Nanobody variants against a GIY-YIG domain-containing protein

The target was a GIY-YIG domain-containing protein from Eubacteriales.

Target sequence, possibly a single domain: MYYVYILANATNVAIYTGVTRDLVRRVAQHRAHADPASYTARYDITKLVYFEATPSIQSAIAREKQIKSWSRKRKNALVNRRNPGWTDLYPTL

Starting nanobody (VHH) sequence: EVQLVESGGGLVQPGGSLRLSCAASGFDFEFYLMSWVRQAPGKGLEWIGRIAPVGKTKYNPSLESLVTISRDNSKNTLYLQMNSLRAEDTATYYCARARPGAKNEDSPDGLDVWGQGTTVTVSS

In silico complex, binder last:
């Protein structure tokens, strides 16, 4: 199973879209600033606000590229549909 | 309308096995952490276990050897397999959905949608 996910910083101003086969481990790495030079570490983007699953890596990559191409308004709409409170989802993983 | 409907309850003999189902509708089932909870007659709620969207399970330690929780996201269905049933397992069994971000560790707190329950009676 592969996951397309969105992280946000504490104020929901900065967001990041990614793909992983291990959502728990990958989000834990972001939260720990495992790569301190990364975009997410530099801007403290660690709150998991959205995810979706697919069995196909090709579909996950295509979906990630699609989401990354959207306006911020459209990305916000995607998050709002499943998680209107922009609550940190990591505790429910 | 958001709904959870349990099924598969009934009368079973001691030592028997039973699989309960929970059909979910009206929400993105695959996104949610799901739980099973039971209530024996005249008793409080007892948490059985949970299954995360990513498939990881956690169980009440006292029940862990007797139960298995699984889910089929393509069918929007949650399952509870129970084995080696005893008279003390007689209860109404509920499936429930956790609200996003809830810390649902060993309690029914944070469960925002409940089914009506299905009754299991273990008797000779």
């Amino acid at each position: 199973m592969y996951y397309v996910y969105i992280l946000a910083n504490a104020t929901n101003v900065a967001i990041y879209t990614g793909v992983t086969r291990d959502l728990v481990r990958r989000v834990a790495q972001h939260r720990a600033h495992a790569d301190p030079a990364s975009y997410t570490a530099r801007y403290d983007i660690t709150k998991l606000v959205y995810f979706e699953a697919t069995p196909s890596i090709q579909s996950a990559i295509a979906r990630e590229k699609q989401i990354k191409s959207w306006s911020r308004k459209r990305k916000n709409a995607l998050v709002n549909r499943r998680n209107p409170g922009w609550t940190d989802l990591y505790p429910t993983l | 309308e958001v709904q959870l409907v349990e099924s598969g309850g009934g009368l079973v003999q001691p030592g028997g096995s039973l699989r309960l189902s929970c059909a979910a509708s009206g929400f993105d089932f695959e996104f949610y952490l799901m739980s099973w909870v039971r209530q024996a007659p005249g008793k409080g709620l007892e948490w059985i276990g949970r299954i995360a969207p990513v498939g990881k399970t956690k169980y009440n330690p006292s029940l862990e050897s007797l139960v298995t929780i699984s889910r089929d996201n393509s069918k929007n269905t949650l399952y509870l397999q129970m084995n080696s049933l005893r008279a003390e397992d007689t209860a109404t069994y509920y499936c429930a959905r956790a609200r996003p971000g809830a810390k649902n560790e060993d309690s029914p707190d944070g469960l925002d949608v409940w089914g009506q329950g299905t009754t299991v009676t273990v008797s000779s």

The structures here were computed, and every effect on binding is a prediction drawn from them, with nothing measured.

1. The nanobody mutations p.Leu33His, p.Pro100Asn and p.Gly101Ser were together predicted to weaken binding greatly relative to the starting design. Leu33 in CDR1 had rested against target Thr92, while Pro100 and Gly101 in CDR3 had only grazed the surface around target Thr87, Leu89 and Thr92. The variant could not be placed reliably on the target. Trading leucine for a more polar ring may have spoiled the Thr92 contact, but the three effects could not be separated. The starting design remained the current lead.

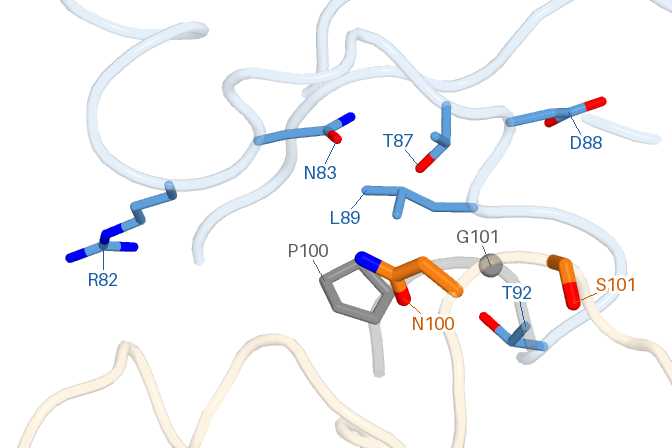
The p.Pro100Asn and p.Gly101Ser sites, with old side chains in gray, new ones in orange and target residues, including Asn83, Thr87, Leu89 and Thr92, in blue. Dashes in these pictures mark polar contacts in a single prediction; the discussion ignores those that don't recur across predictions.

2. Pairing p.Asp28Ala with p.Pro53Arg was strongly disfavored by the calculation. In the current lead, Asp28 in CDR1 formed a salt bridge with target Arg82, and Pro53 in CDR2 lay against target Phe51. Alanine cannot supply that negative charge, and arginine puts a long, charged chain where a compact ring met an aromatic one. Either could have been costly, though no dependable model of the complex emerged to check this.

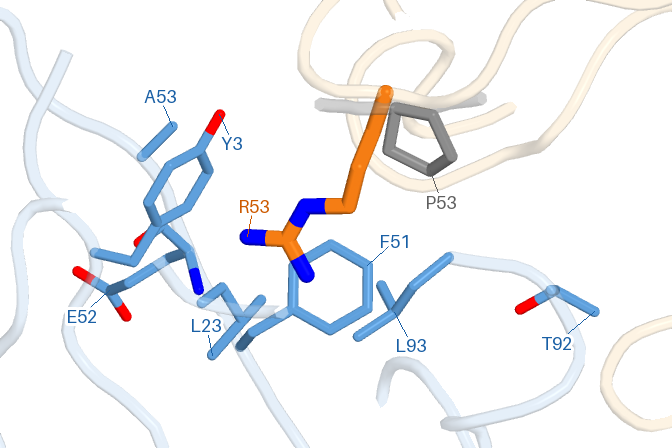
The p.Pro53Arg mutation, overlaid on the earlier design's pose, near target Tyr3, Leu23, Phe51 and Leu93.

3. Two CDR3 mutations, p.Gly101Asp and p.Glu105Phe, were predicted to strengthen binding substantially. Where Gly101 had skimmed the target, Asp101 settled against Thr87 in a target loop. Glu105 had lacked a consistent partner, whereas Phe105 packed against Pro91 and Thr92 in a target helix. A proline ring and a threonine methyl group offer nonpolar surface, which plausibly suited phenylalanine better than glutamate. Neither mutation was tested alone, and both were carried forward in the current lead.

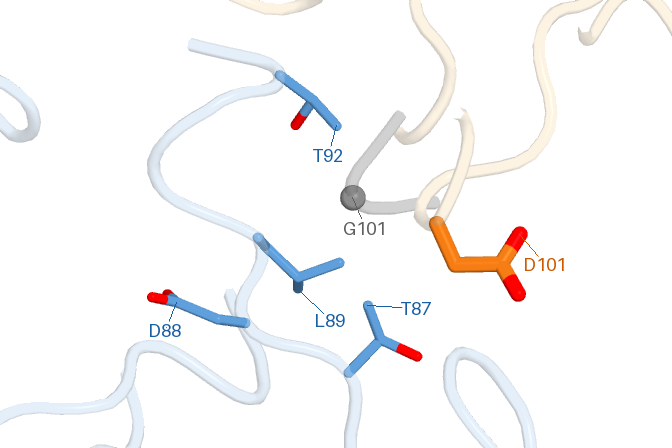
The p.Gly101Asp mutation beside target Thr87, Asp88, Leu89 and Thr92.

4. On its own, p.Val54Leu in CDR2 was expected to hurt. Val54 had contacted target Tyr3 and Leu93; leucine kept Tyr3 but exchanged Leu93 for Leu23. Both side chains are hydrophobic, so the difference probably lay in shape, with the longer leucine fitting less well in this version of the loop. The current lead kept valine.

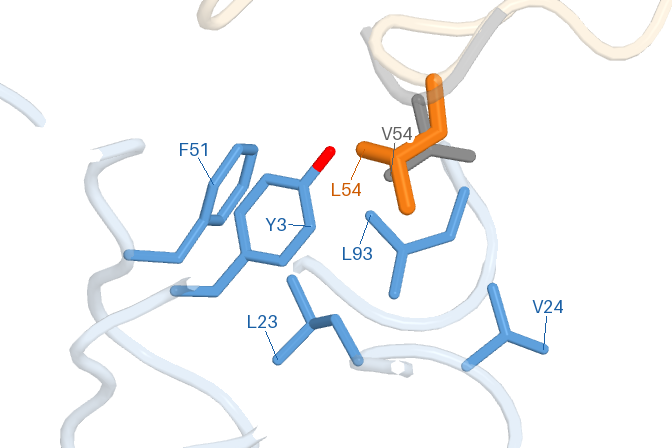
The p.Val54Leu mutation among target Tyr3, Leu23, Val24, Phe51 and Leu93.

5. The combination of p.Asp28Trp, p.Phe31His and p.Asp101Ser was heavily disfavored by the calculation and was dropped. Phe31 in CDR1 had nestled among target Phe51, Arg82 and Leu89, a setting likely to suit phenylalanine better than the smaller, more polar histidine. Tryptophan also removed a charge that paired with target Arg82, and serine shortened the side chain facing target Thr87. With the binding geometry left uncertain, these explanations rested on the old contacts alone.

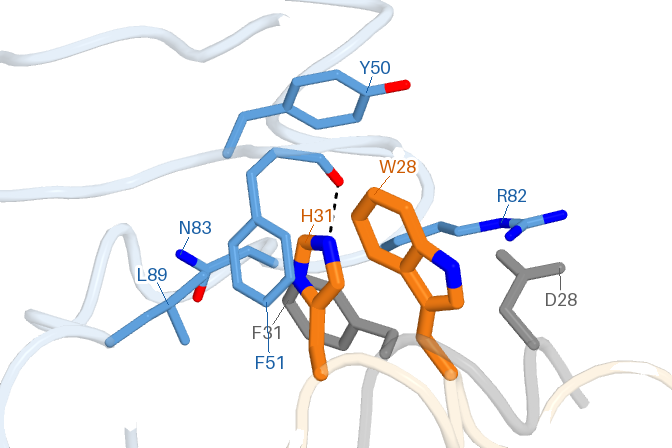
The p.Phe31His and p.Asp28Trp mutations with target Tyr50, Phe51, Arg82, Asn83 and Leu89.

6. A variant carrying p.Phe31Val and p.Asp101Ser was expected to hurt badly, and its position on the target was unresolved. Valine is hydrophobic, but it may have been too short to span target Phe51, Arg82 and Leu89 as the phenyl ring had. Replacing Asp101, which leaned on target Thr87, could also have contributed. Neither mutation was kept.

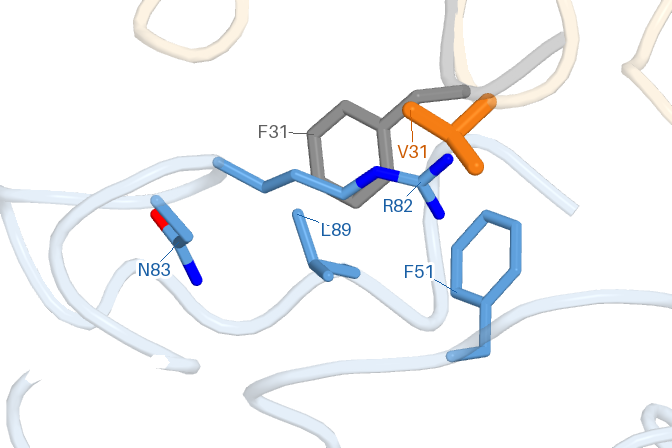
The p.Phe31Val mutation, superimposed on the earlier design's pose, with target Phe51, Arg82, Asn83 and Leu89.

7. Together, p.Asp28Asn, p.Pro53Ala and p.Asp101Tyr were predicted to weaken binding sharply, leaving the current lead in place. Asparagine resembles aspartate in size but cannot form a salt bridge with target Arg82. Alanine offers target Phe51 less surface than proline and restrains the backbone less, while tyrosine might have crowded target Thr87. No trustworthy arrangement of the two proteins was found to distinguish these possibilities.

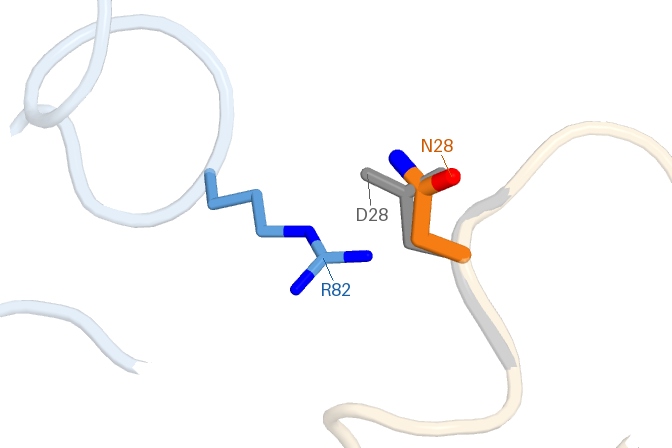
The p.Asp28Asn mutation, placed on the earlier design's pose, next to target Arg82.

8. The set p.Val54Ile, p.Asp101Ser and p.Phe105Ser was disfavored by a wide margin and gave no convincing complex. It replaced both residues introduced in variant 3, which had engaged target Thr87, Pro91 and Thr92, and two small serines probably could not cover that surface. Isoleucine also added bulk where valine had met target Tyr3 and Leu93. All three mutations were discarded.

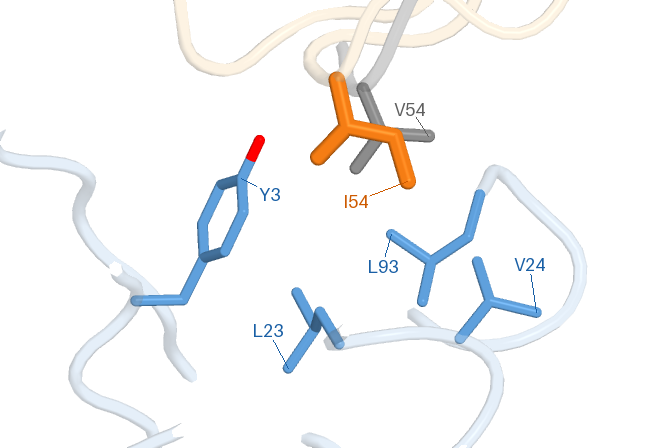
The p.Val54Ile mutation near target Tyr3, Leu23, Val24 and Leu93.

9. The single mutation p.Pro53His was predicted to weaken binding severely. Proline had sat against target Phe51, and this one replacement was enough to leave the nanobody without a well-defined placement. Histidine may have been too large or polar for the spot, or the loop may have needed proline's rigidity. The earlier arginine and alanine variants were consistent with a preference for proline, although both carried other mutations. Pro53 stayed.

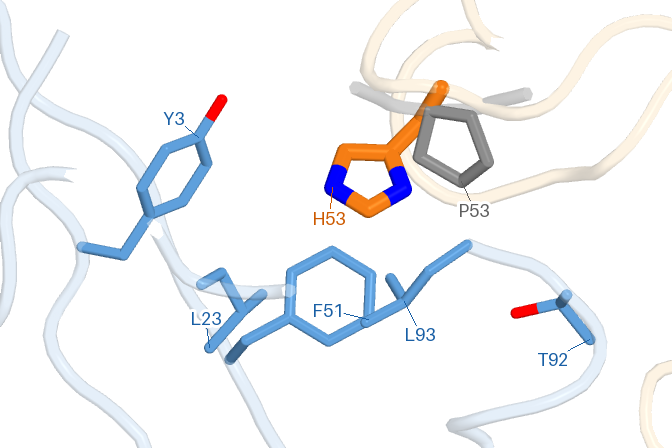
The p.Pro53His mutation with target Tyr3, Leu23, Phe51, Thr92 and Leu93.

10. Introducing p.Phe31Tyr, p.Pro100Gln and p.Asp101Ser was expected to hurt considerably. Tyr31 kept target Phe51 and Arg82, added a hydrogen bond to Arg82 and reached Glu52, but lost Leu89. Gln100 now pressed against that leucine, while Ser101 only brushed target Thr87. Elsewhere in the nanobody, Asp28 stopped packing against target Arg82, and Glu30 lost its salt bridge to it. The new hydrogen bond apparently did not make up for the disturbed contacts, and the variant was set aside.

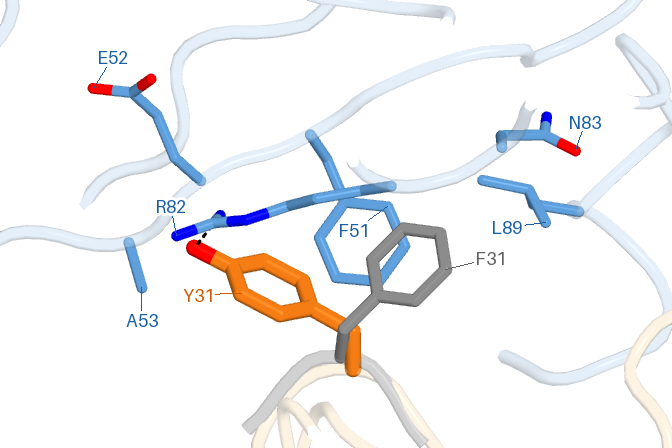
The p.Phe31Tyr mutation alongside target Phe51, Glu52, Arg82 and Leu89.

11. In CDR2, p.Ala52Gly was favored by the calculation. Ala52 had packed against target Leu93, whereas glycine made only glancing contact with Thr92 and Leu93. However, the nanobody's Pro53 and Lys56 both gained packing against that leucine. Removing a methyl group may have given the loop the room or flexibility to settle around it, trading one residue's contact for those of its neighbors. This variant became the current lead.

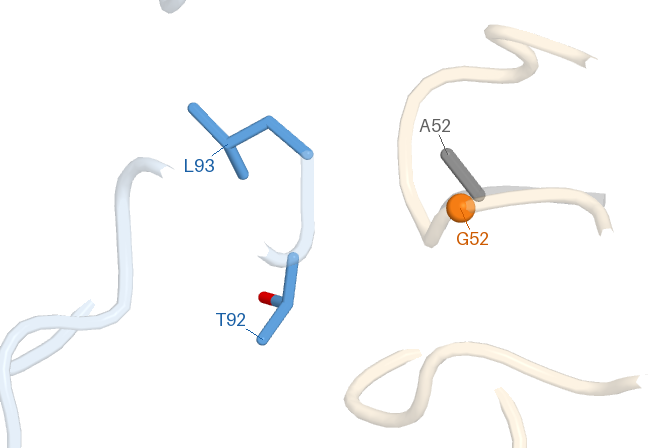
The p.Ala52Gly mutation beside target Thr92 and Leu93.

12. Combining p.Phe31Met, p.Lys56Val and p.Phe105Trp was predicted to weaken binding greatly. Met31 retained target Phe51 and Arg82 but missed Leu89, and the nanobody's Asp101 lost its packing against target Thr87. Val56 stayed against target Leu93 and added a hydrogen bond between their backbones, while Trp105 met the same target Pro91 and Thr92 as phenylalanine had. The losses along the target loop may have outweighed the added bond. The current lead was unchanged.

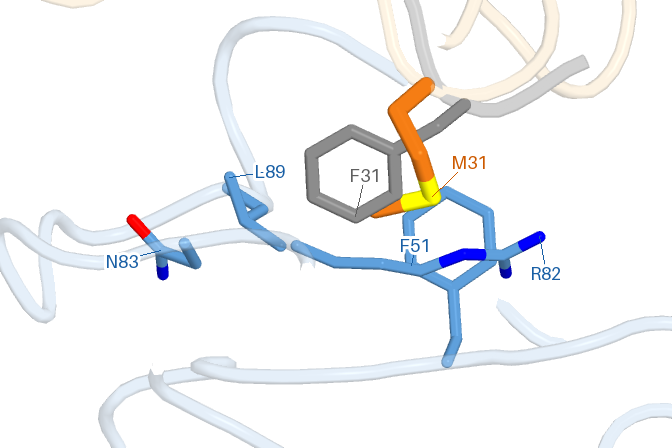
The p.Phe31Met mutation among target Phe51, Arg82, Asn83 and Leu89.

13. The pair p.Leu33Lys and p.Asp101Pro was strongly disfavored by the calculation and was not retained. Lysine brought a charge to where leucine had covered target Thr92, and proline may have distorted CDR3 near target Thr87. The modeled complex was too uncertain to confirm either idea. As in variant 1, a more polar residue at position 33 accompanied a poor result without being isolated as its cause.

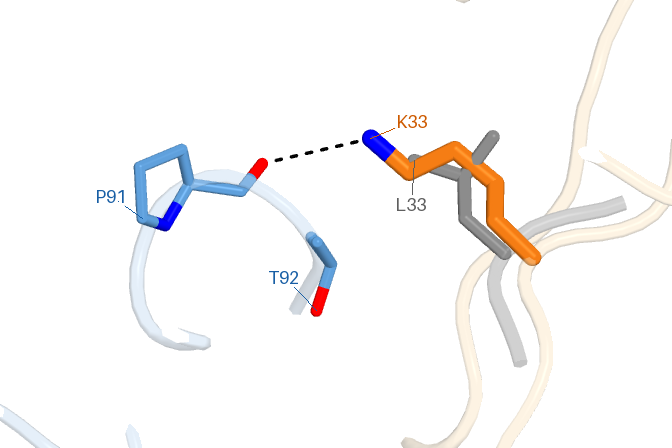
The p.Leu33Lys mutation near target Pro91 and Thr92.

14. By itself, p.Tyr32Gly in CDR1 was expected to hurt a great deal. Neither residue made a lasting target contact, so direct interactions did not explain the result. In CDR3, however, Pro100 took over from Asp101 in packing against target Thr87. This suggested that Tyr32 helped support the binding loops, a job for which flexible glycine is poorly suited. Tyrosine was kept.

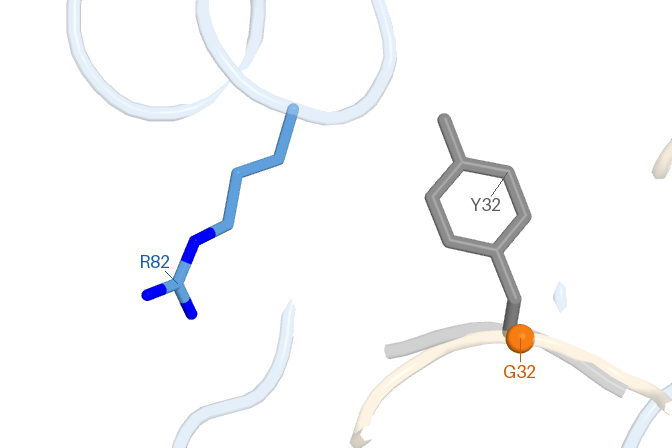
The p.Tyr32Gly mutation shown with target Arg82.

15. The mutations p.Glu30Asp, p.Val54Leu and p.Pro100Leu were jointly predicted to strengthen binding. Asp30 preserved the salt bridge to target Arg82, and Leu54 contacted target Tyr3, Leu23 and Leu93, just as valine did in the current lead. Where Pro100 had made only light contact, Leu100 packed against target Asn83 and Leu89, and the nanobody's Phe31 also gained Asn83. That extra packing was a plausible, unisolated source of the gain. Leu54 had been disfavored in variant 4, so it may have fitted better alongside Gly52 or simply been offset by the other mutations. All three entered the current lead.

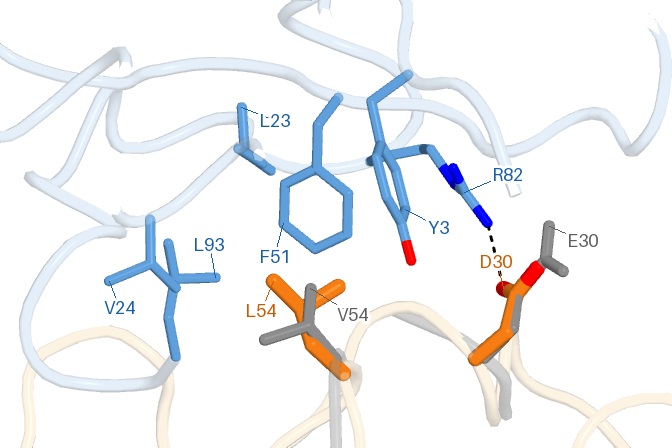
The p.Val54Leu and p.Glu30Asp mutations with target Tyr3, Leu23, Phe51, Arg82 and Leu93.

16. With p.Arg99Ala and p.Phe105Leu, predicted binding was essentially unchanged. Arg99 had no regular partner on the target, and alanine just grazed target Thr92. Leu105 kept Thr92 but lost target Pro91. A smaller hydrophobic residue therefore seemed tolerable at position 105, unless the alanine was compensating for it. Neither mutation was adopted.

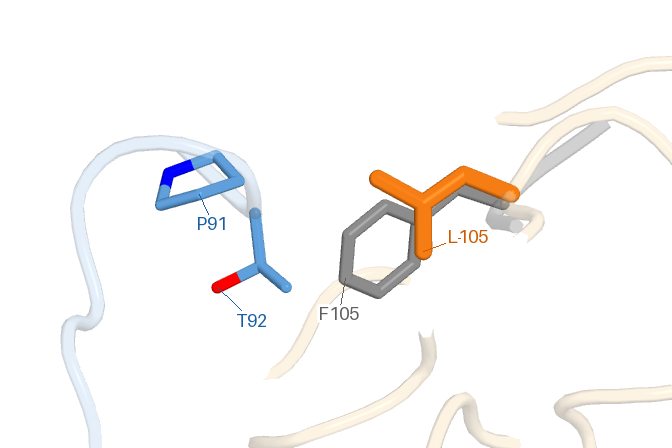
The p.Phe105Leu mutation beside target Pro91 and Thr92.

The best design overall was variant 15, which was predicted to bind far better than the start. It carried p.Glu30Asp, p.Ala52Gly, p.Val54Leu, p.Pro100Leu, p.Gly101Asp and p.Glu105Phe, and its interface was modeled with confidence.

Final sequence: EVQLVESGGGLVQPGGSLRLSCAASGFDFDFYLMSWVRQAPGKGLEWIGRIGPLGKTKYNPSLESLVTISRDNSKNTLYLQMNSLRAEDTATYYCARARLDAKNFDSPDGLDVWGQGTTVTVSS

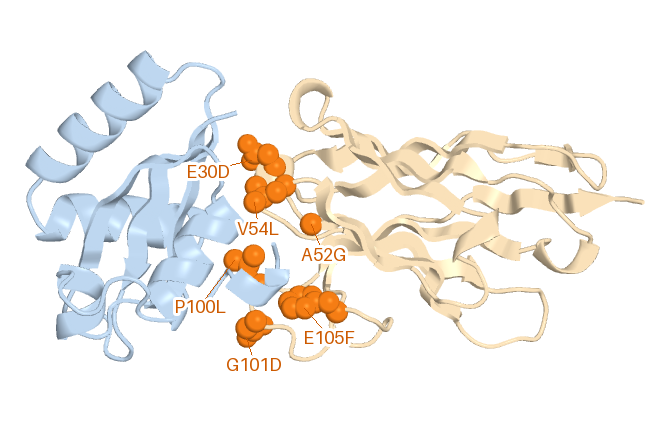
The whole final complex, with the target in pale blue, the nanobody in pale orange and the side chains that differ from the start as orange spheres.

For this target, the predictions favored close hydrophobic packing together with acidic partners for its arginines. In CDR1, that meant Asp28 and Asp30 pairing with target Arg82, with Asp28 also reaching Arg81. It also meant Phe31 spanning target Phe51, Arg82, Asn83 and Leu89, Leu33 covering target Thr92, and Tyr32 as a likely support. In CDR2, glycine was preferred to alanine at position 52, with Pro53 against target Phe51 and Leu93 and an aliphatic residue at 54 facing target Tyr3, Leu23 and Leu93. In CDR3, the favored combinations placed Leu100 on target Asn83 and Leu89, Asp101 on target Thr87, and a hydrophobic residue at 105 by target Pro91 and Thr92.

The clearest choices to avoid were histidine at nanobody position 53 and glycine at 32, each strongly disfavored alone. Every variant that replaced Asp28, Phe31, Leu33 or Asp101 was also predicted to bind much more weakly, although those replacements always came with other mutations. Added hydrogen bonds did not rescue the variants that gave up existing packing.